A tryptophan near the end of the chain marks the binding site on our target, a RICIN domain-containing protein from Streptomycetaceae. It sits in a loop, with methionine, lysine and proline side chains nearby. Every structure and binding effect described here is computed, and nothing has been measured.

Target: MKRTSAIRFLAVAAATAALGFAGANPAAANGAVDWTNKMTGTCLDVNSKDYATMGPCTGDKNWYDVMQNDTNWIEFENGSDGRRCLDSNARGSVYVGPCDAPEKNNRYQRWSEEKWKGGWVLKNVATGRCLAIDKADVRTLPCNANNPWQFWE

Starting minibinder: MDLKEEIEELEEELEEMEEIFNEVQEVMKKLYRSLYKSSRSSSSSKSGKYITKFIKKLIEKLYEFVDELMEEFDKKKKKLKKLKKELEQ

Co-folded model of the target and the binder:
């Protein structure tokens, strides 16, 4: 089940539960995921220097995806207890670092998950750039529907 | 060539380009998998470093080919849309 679909279903269930039923389980609405690049068949991972990298798709679920609103997500490094998350900058570097508290609304640590014809696009909320493979590197690039390297599943 | 024939030719070209893209995508997946394996096994050996470098070069060349293919594909899709609009007139 796609994570976005499961979360929207659980959000509806949460609203119903708030009216008289059990509330949505936040862990079930959010979840451990992998992001597989459709062009390379590799999974989003982190290297020993904390830069995003391409790793094998072993099923380890490298990320914990948490909804901030319907279109806006934090990608926590799985196993970090919410302390580290996917981050970026205006130069297009992608890395993992300390997560700012949610109330600070650090938009560089926020990602829009959008379904395009080619697949899922992870757009950095601060820069508007898309997570992509740039030859052998993981970076953000300007979003372009004709760029197949920016599509994830 | 009349407008309908031109449209049909473009549609056939676009289908062929899609087939080429799909084949290259499968090759790319194999190359990226090979890069990972080569990098793991070869970090300290001279011959292993040459193999990893060769795979990176192939990836770069095919990356550039895909970019060019997608640019040409987009141009042909826009032309097709324009011709179909003209046919409706």
């Amino acid at each position: 089940m796609k994570r976005t679909s499961a979360i929207r279903f659980l959000a509806v269930a949460a609203a119903t539960a708030a009216l008289g039923f059990a509330g949505a389980n936040p862990a079930a609405a959010n979840g451990a995921v992998d992001w597989t690049n459709k062009m390379t068949g590799t999974c989003l991972d982190v290297n020993s220097k904390d830069y995003a990298t391409m790793g094998p798709c072993t099923g380890d679920k490298n990320w914990y995806d948490v909804m901030q609103n319907d279109t806006n997500w934090i990608e926590f490094e799985n196993g970090s207890d919410g302390r580290r998350c996917l981050d970026s900058n205006a130069r297009g570097s992608v890395y993992v670092g300390p997560c700012d508290a949610p109330e600070k609304n650090n938009r560089y640590q926020r990602w829009s998950e959008e379904k395009w014809k080619g697949g899922w696009v992870l757009k950095n909320v601060a820069t508007g750039r898309c997570l992509a493979i740039d030859k052998a590197d993981v970076r953000t690039l300007p979003c372009n529907a004709n760029n197949p390297w920016q599509f994830w599943e | 060539m009349d407008l309908k024939e031109e449209i049909e030719e473009l549609e056939e070209e676009l289908e062929e380009m899609e087939e080429i893209f799909n084949e290259v995508q499968e090759v790319m997946k194999k190359l990226y998998r090979s890069l990972y394996k080569s990098s793991r096994s070869s970090s300290s050996s001279k011959s292993g470093k040459y193999i990893t470098k060769f795979i990176k070069k192939l990836i770069e060349k095919l990356y550039e080919f895909v970019d060019e293919l997608m640019e040409e594909f987009d141009k042909k899709k826009k032309k097709l849309k324009k011709l179909k609009k003209e046919l409706e007139q």

The binder presents two helices to this site. All changes are to the binder, and each design is compared with the working design, the best so far. Changes are carried forward only where stated.

## Design 1

Problem: What do Tyr36Leu in helix 1, and Asp74Leu and Lys77Glu in helix 2, do together?

Solution: Predicted binding is improved, and all three enter the working design. Tyr36 touches only target Pro56, whereas leucine also reaches Thr42, Met54 and Gly55. Leu74 gives up a hydrogen bond to target Asn146 but still lies against it. Glu77 removes a positive charge near target Lys117. Broader packing and less repulsion may both help.

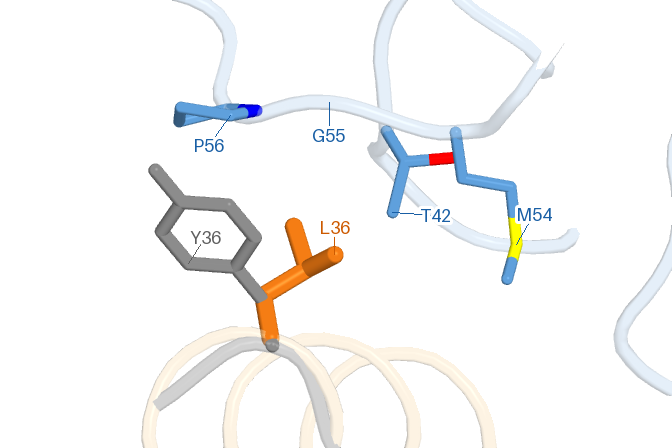
Tyr36Leu beside target Thr42, Met54, Gly55 and Pro56, with the old side chain gray, the new orange and target residues blue. Here and below, any dashes link polar atoms that lie close in one sampled model; some don't hold up in repeat predictions, and the text doesn't count them.

## Design 2

Problem: How does the binder fare with Gln25Leu, Tyr63Leu and Val66Asn?

Solution: It is expected to be a much weaker binder, and no reliable bound arrangement emerges. Originally, Gln25 hydrogen-bonds to the target's Lys38 backbone, while Tyr63 and Val66 cover target Trp149. Losing a ring and adding a polar amide at this hydrophobic patch could be costly, though neither is tested alone.

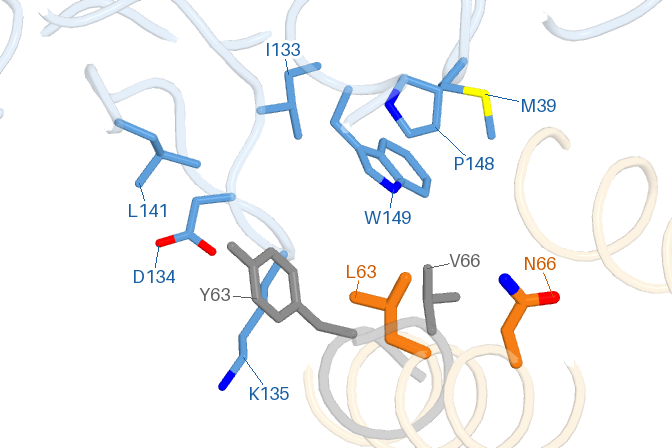
Tyr63Leu and Val66Asn near target Met39, Asp134 and Trp149.

## Design 3

Problem: What follows from Met28Phe in helix 1 with Glu60Leu in helix 2?

Solution: The pair comes out behind in the prediction. Both keep their target partners, Met39 and Trp149 for position 28 and Lys135 for position 60. However, the binder shifts, and its Tyr32 loses a hydrogen bond to target Trp149.

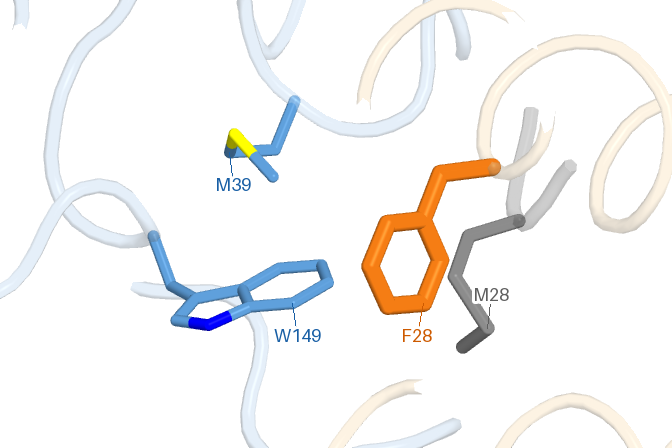
Met28Phe beside target Met39 and Trp149.

## Design 4

Problem: What about Glu8Pro, Val66Ile and Leu74Asn?

Solution: They are expected to reduce affinity. Ile66 keeps target Trp149 but loses Met39, while Asn74 gains a hydrogen bond to target Asn146. Position 8 has no lasting contact, but proline may disturb helix 1.

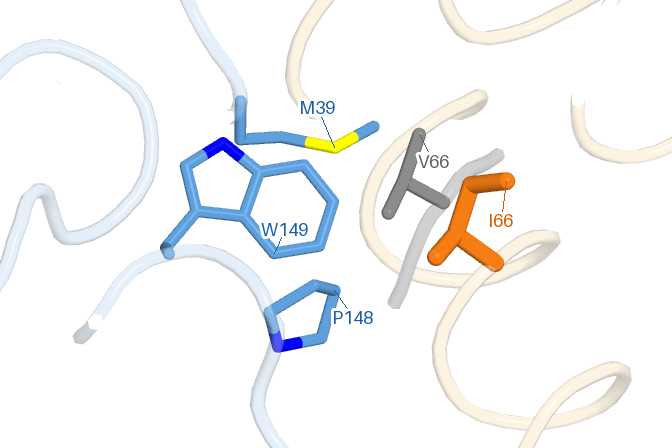
Val66Ile near target Met39, Pro148 and Trp149.

## Design 5

Problem: What happens with Glu8Arg, Tyr63Phe and Leu74Ile?

Solution: Predicted binding is essentially unchanged. Phe63 lacks the hydroxyl that bonds to target Asp134, but its ring still meets Asp134, Lys135 and Trp149. Ile74 stays against target Asn146, and Arg8 finds no partner. A new hydrogen bond from binder Asp67 to target Trp149 may offset the losses.

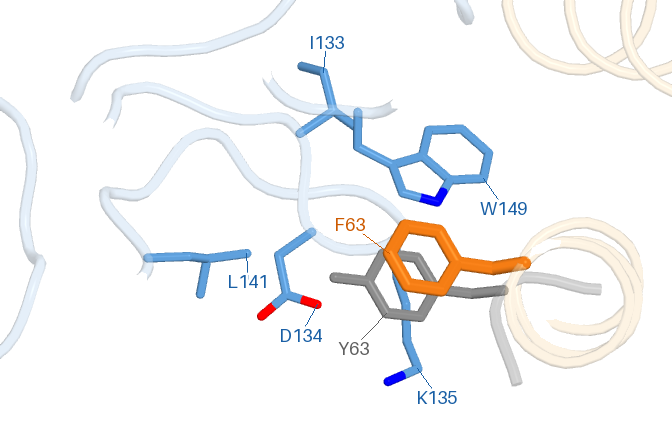
Tyr63Phe near target Asp134, Lys135 and Trp149.

## Design 6

Problem: Does Leu58Gln, in helix 2, matter?

Solution: It is predicted to be neutral. The binder shifts, but neither side chain has a lasting target contact, which probably explains the tolerance.

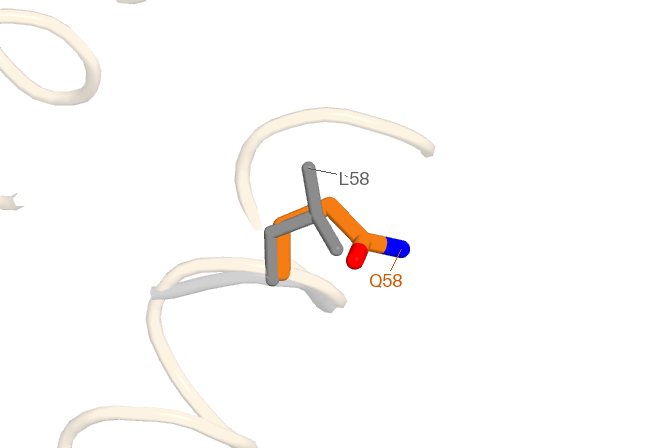
Leu58Gln, with no target residue close enough to draw.

## Design 7

Problem: What does Glu8Ile do alone?

Solution: The design comes out about level in the prediction. Charged or hydrophobic, this early helix 1 position has no steady hold on the target.

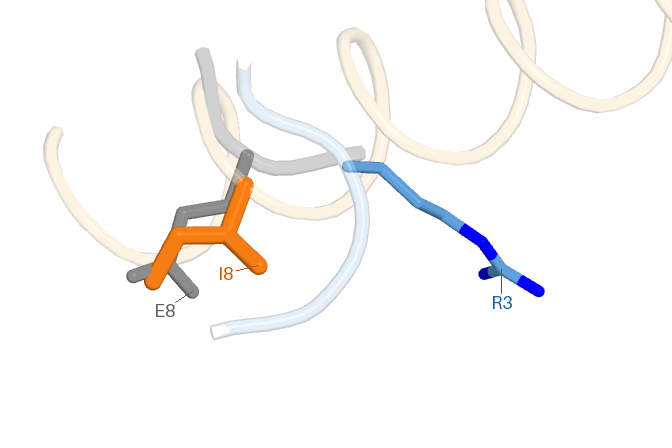
Glu8Ile near target Arg3.

## Design 8

Problem: What does Met28Phe do without Glu60Leu?

Solution: It is predicted to be deleterious. The ring touches target Met39 and Trp149, as methionine does, but the binder moves: Val66 leaves target Met39, and Tyr63 stops packing against target Asp134. Design 3 shows the same losses, suggesting that a rigid ring displaces neighbours that flexible methionine accommodates.

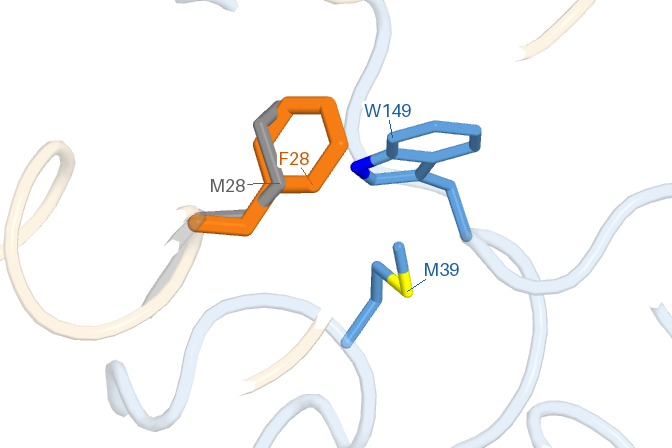
Met28Phe against target Met39 and Trp149.

## Design 9

Problem: How do Glu60Lys, Tyr63Glu and Leu74Ala, all in helix 2, affect binding?

Solution: Predicted binding is reduced. Lys60 loses contact with target Lys135, perhaps through charge repulsion. Glu63 retains only Trp149 of the tyrosine's target partners, and little Ala74 just grazes target Asn146. Any of these losses could contribute.

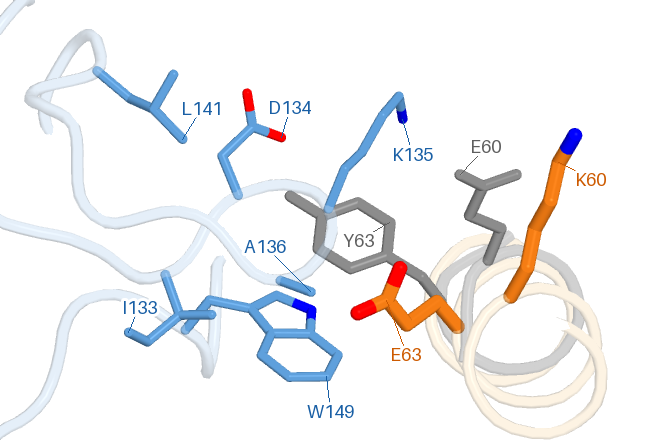
Tyr63Glu and Glu60Lys near target Asp134, Lys135 and Trp149.

## Design 10

Problem: What is the effect of Met70Val in helix 2?

Solution: It is expected to enhance affinity and joins the working design. Methionine only brushes target Asn146 and Pro148, and valine only brushes Leu10 and Asn146. The binder resettles, with Tyr32 packing against target Trp149 instead of hydrogen-bonding to it. A compact side chain may ease that fit, but the contacts offer no clear explanation.

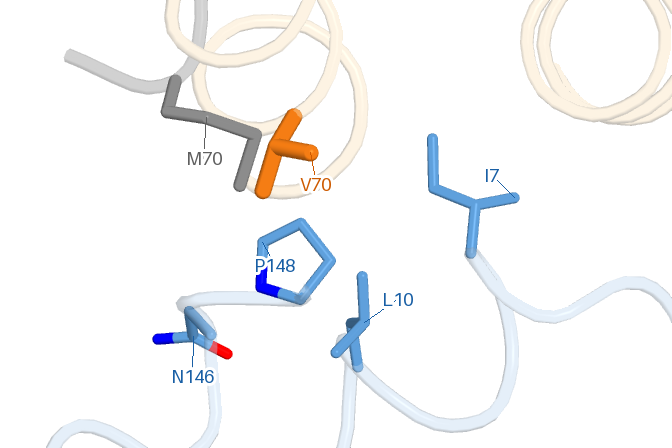
Met70Val near target Leu10, Asn146 and Pro148.

## Design 11

Problem: How does Phe21Ala, in helix 1, compare?

Solution: The design comes out behind in the prediction. Phenylalanine rests on target Met39, whereas alanine meets target Ala6 and Ile7 in a shifted complex. A methyl group probably cannot replace the ring's broad contact with methionine.

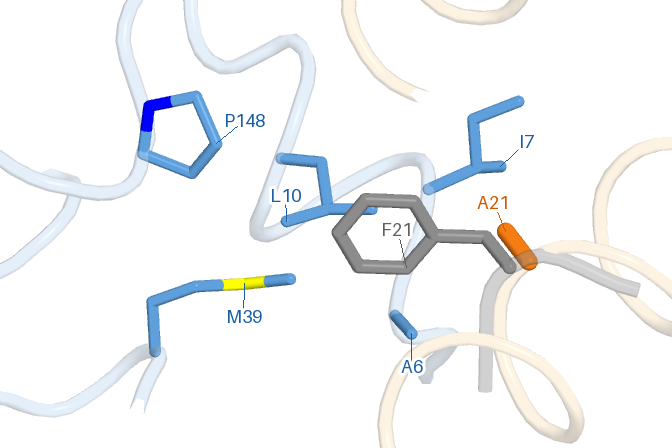
Phe21Ala near target Ala6, Ile7 and Met39.

## Design 12

Problem: What comes of Tyr32His, Val70Phe and Leu74Trp?

Solution: Predicted binding is sharply reduced. His32 keeps target Thr40 and Met54 and adds Thr42, but loses Ile133, Lys135 and Trp149. Phe70 meets target Pro148, and Trp74 stays on Asn146. Binder Leu36 also loses part of its packing, so the added bulk on helix 2 may tilt the interface.

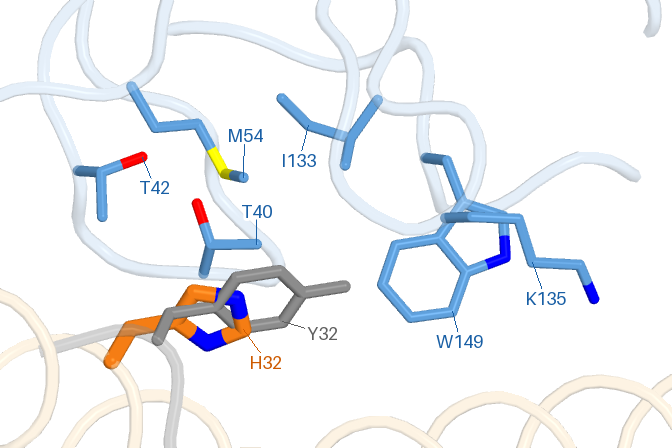
Tyr32His near target Thr40, Met54, Lys135 and Trp149.

## Design 13

Problem: Where do Gln25Ala, Phe73Asn and Lys81Glu lead?

Solution: Together they are predicted to be neutral. Ala25 cannot hydrogen-bond to the target's Lys38 backbone as glutamine does, Asn73 leaves target Ala11, and position 81 has no partner either way. The lost contacts appear dispensable in this combination.

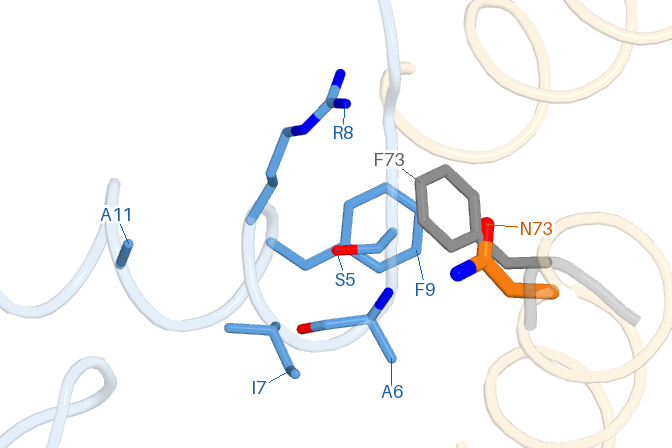
Phe73Asn near target Ile7, Phe9 and Ala11.

## Design 14

Problem: What do Tyr32Trp and Phe73Tyr do together?

Solution: This is expected to be a stronger binder, and both enter the working design. Trp32 keeps target Thr40 and Met54 and gains Thr42 and Ala136, while giving up Ile133, Trp149 and Lys135, including a backbone hydrogen bond. Target Lys135 now forms a salt bridge with binder Glu64. Tyr73 leaves target Ala11. The broad indole and the charge pair plausibly help, but neither change is isolated.

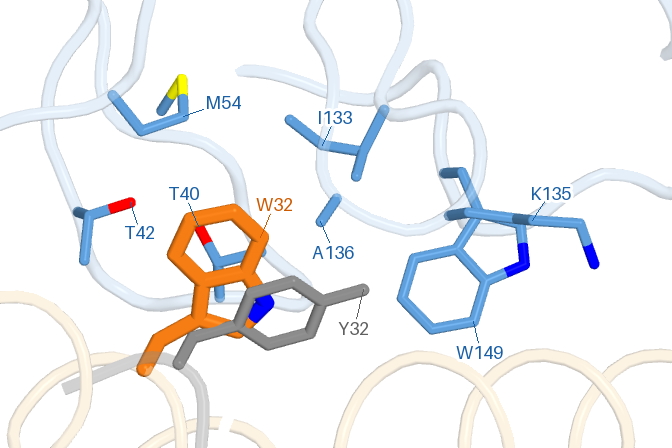
Tyr32Trp near target Thr40, Thr42, Met54 and Ala136.

## Design 15

Problem: How do the conservative changes Glu18Asp and Ile59Leu fare?

Solution: They are predicted to be strongly deleterious. Asp18 gains a hydrogen bond to target Ser5, Leu59 loses a faint contact with target Lys135, and binder Lys56 leaves target Ala136. Aspartate suits helices less well than glutamate, but the contacts hardly explain so large an effect.

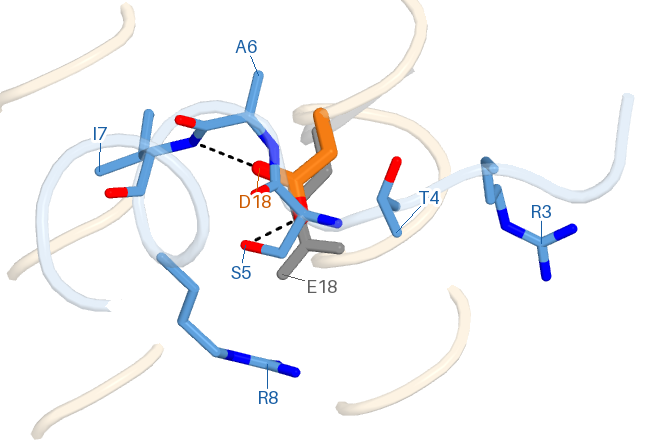
Glu18Asp near target Thr4, Ser5 and Ala6.

## Design 16

Problem: What happens with Phe21Leu?

Solution: It is expected to be a weaker binder. Leucine meets target Phe9 instead of Met39 and Pro148. Taken with the alanine result, this suggests that the position needs the reach and flat face of a ring.

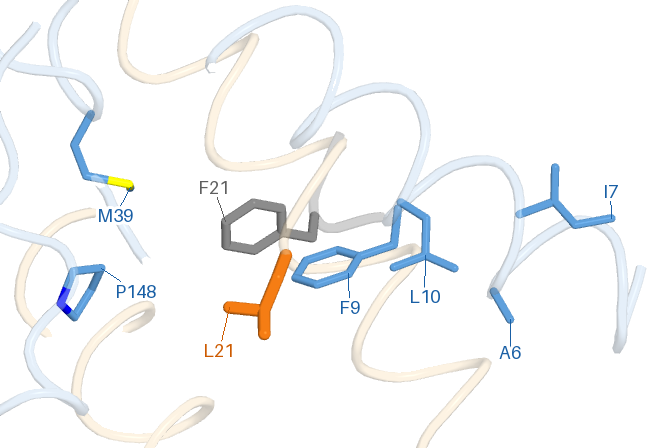
Phe21Leu near target Phe9, Met39 and Pro148.

## Design 17

Problem: What results from Lys29Met with Tyr63Phe?

Solution: The pair comes out far behind in the prediction. Met29 keeps target Thr40 and adds Met39. Phe63 keeps its packing but loses the hydroxyl's bond, now to the target's Ile133 backbone, and binder Phe21 slips off target Pro148. Design 5 tolerates Phe63, so the cause may be Met29 or a greater need for the hydroxyl in this setting.

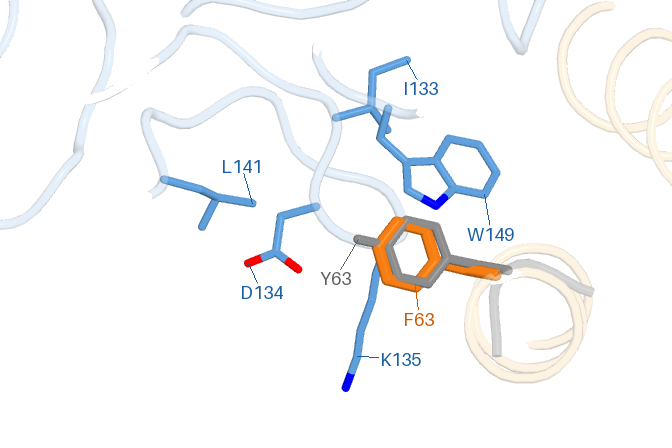
Tyr63Phe near target Ile133, Asp134, Lys135 and Trp149.

## What the target wants

Design 14 is the best overall and is expected to be a much stronger binder than the start, with a confidently modelled interface. It carries Tyr32Trp, Tyr36Leu, Met70Val, Phe73Tyr, Asp74Leu and Lys77Glu.

Final design: MDLKEEIEELEEELEEMEEIFNEVQEVMKKLWRSLLKSSRSSSSSKSGKYITKFIKKLIEKLYEFVDELVEEYLKKEKKLKKLKKELEQ

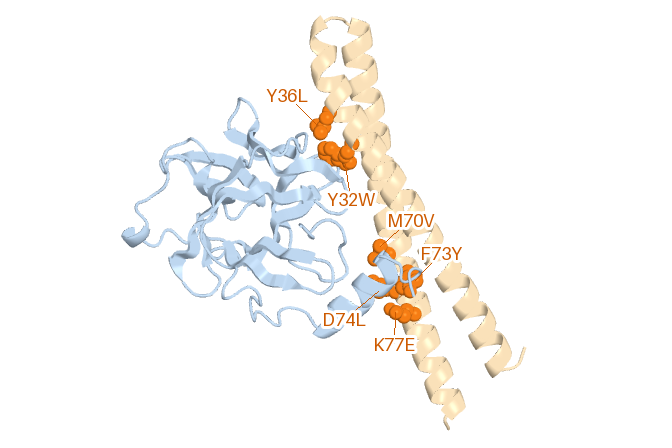
The final complex, with the target pale blue, the binder pale orange and side chains that differ from the start as orange spheres.

The predictions favor hydrophobic cover of target Met39, Pro148 and Trp149, supplied by aromatic Phe21, flexible Met28, compact Val66 and Val70, and the ring of Tyr63. Alongside, they favor large Trp32 and aliphatic Leu36 over the target's Thr40, Thr42 and Met54 to Pro56, and Leu74 against Asn146. Polar support comes from the Tyr63 hydroxyl, Glu64 paired with target Lys135, and Asp67 bonded to target Trp149. Binder positions 8 and 58 tolerate some variety.

Single changes argue against alanine or leucine at binder position 21 and phenylalanine at 28. Combined changes caution against removing the ring at 63, histidine at 32, bulky rings at 70 and 74, and proline within a helix. Throughout, the predictions favor side chains that preserve their neighbours' fit, and an added contact alone is no sign of a better design.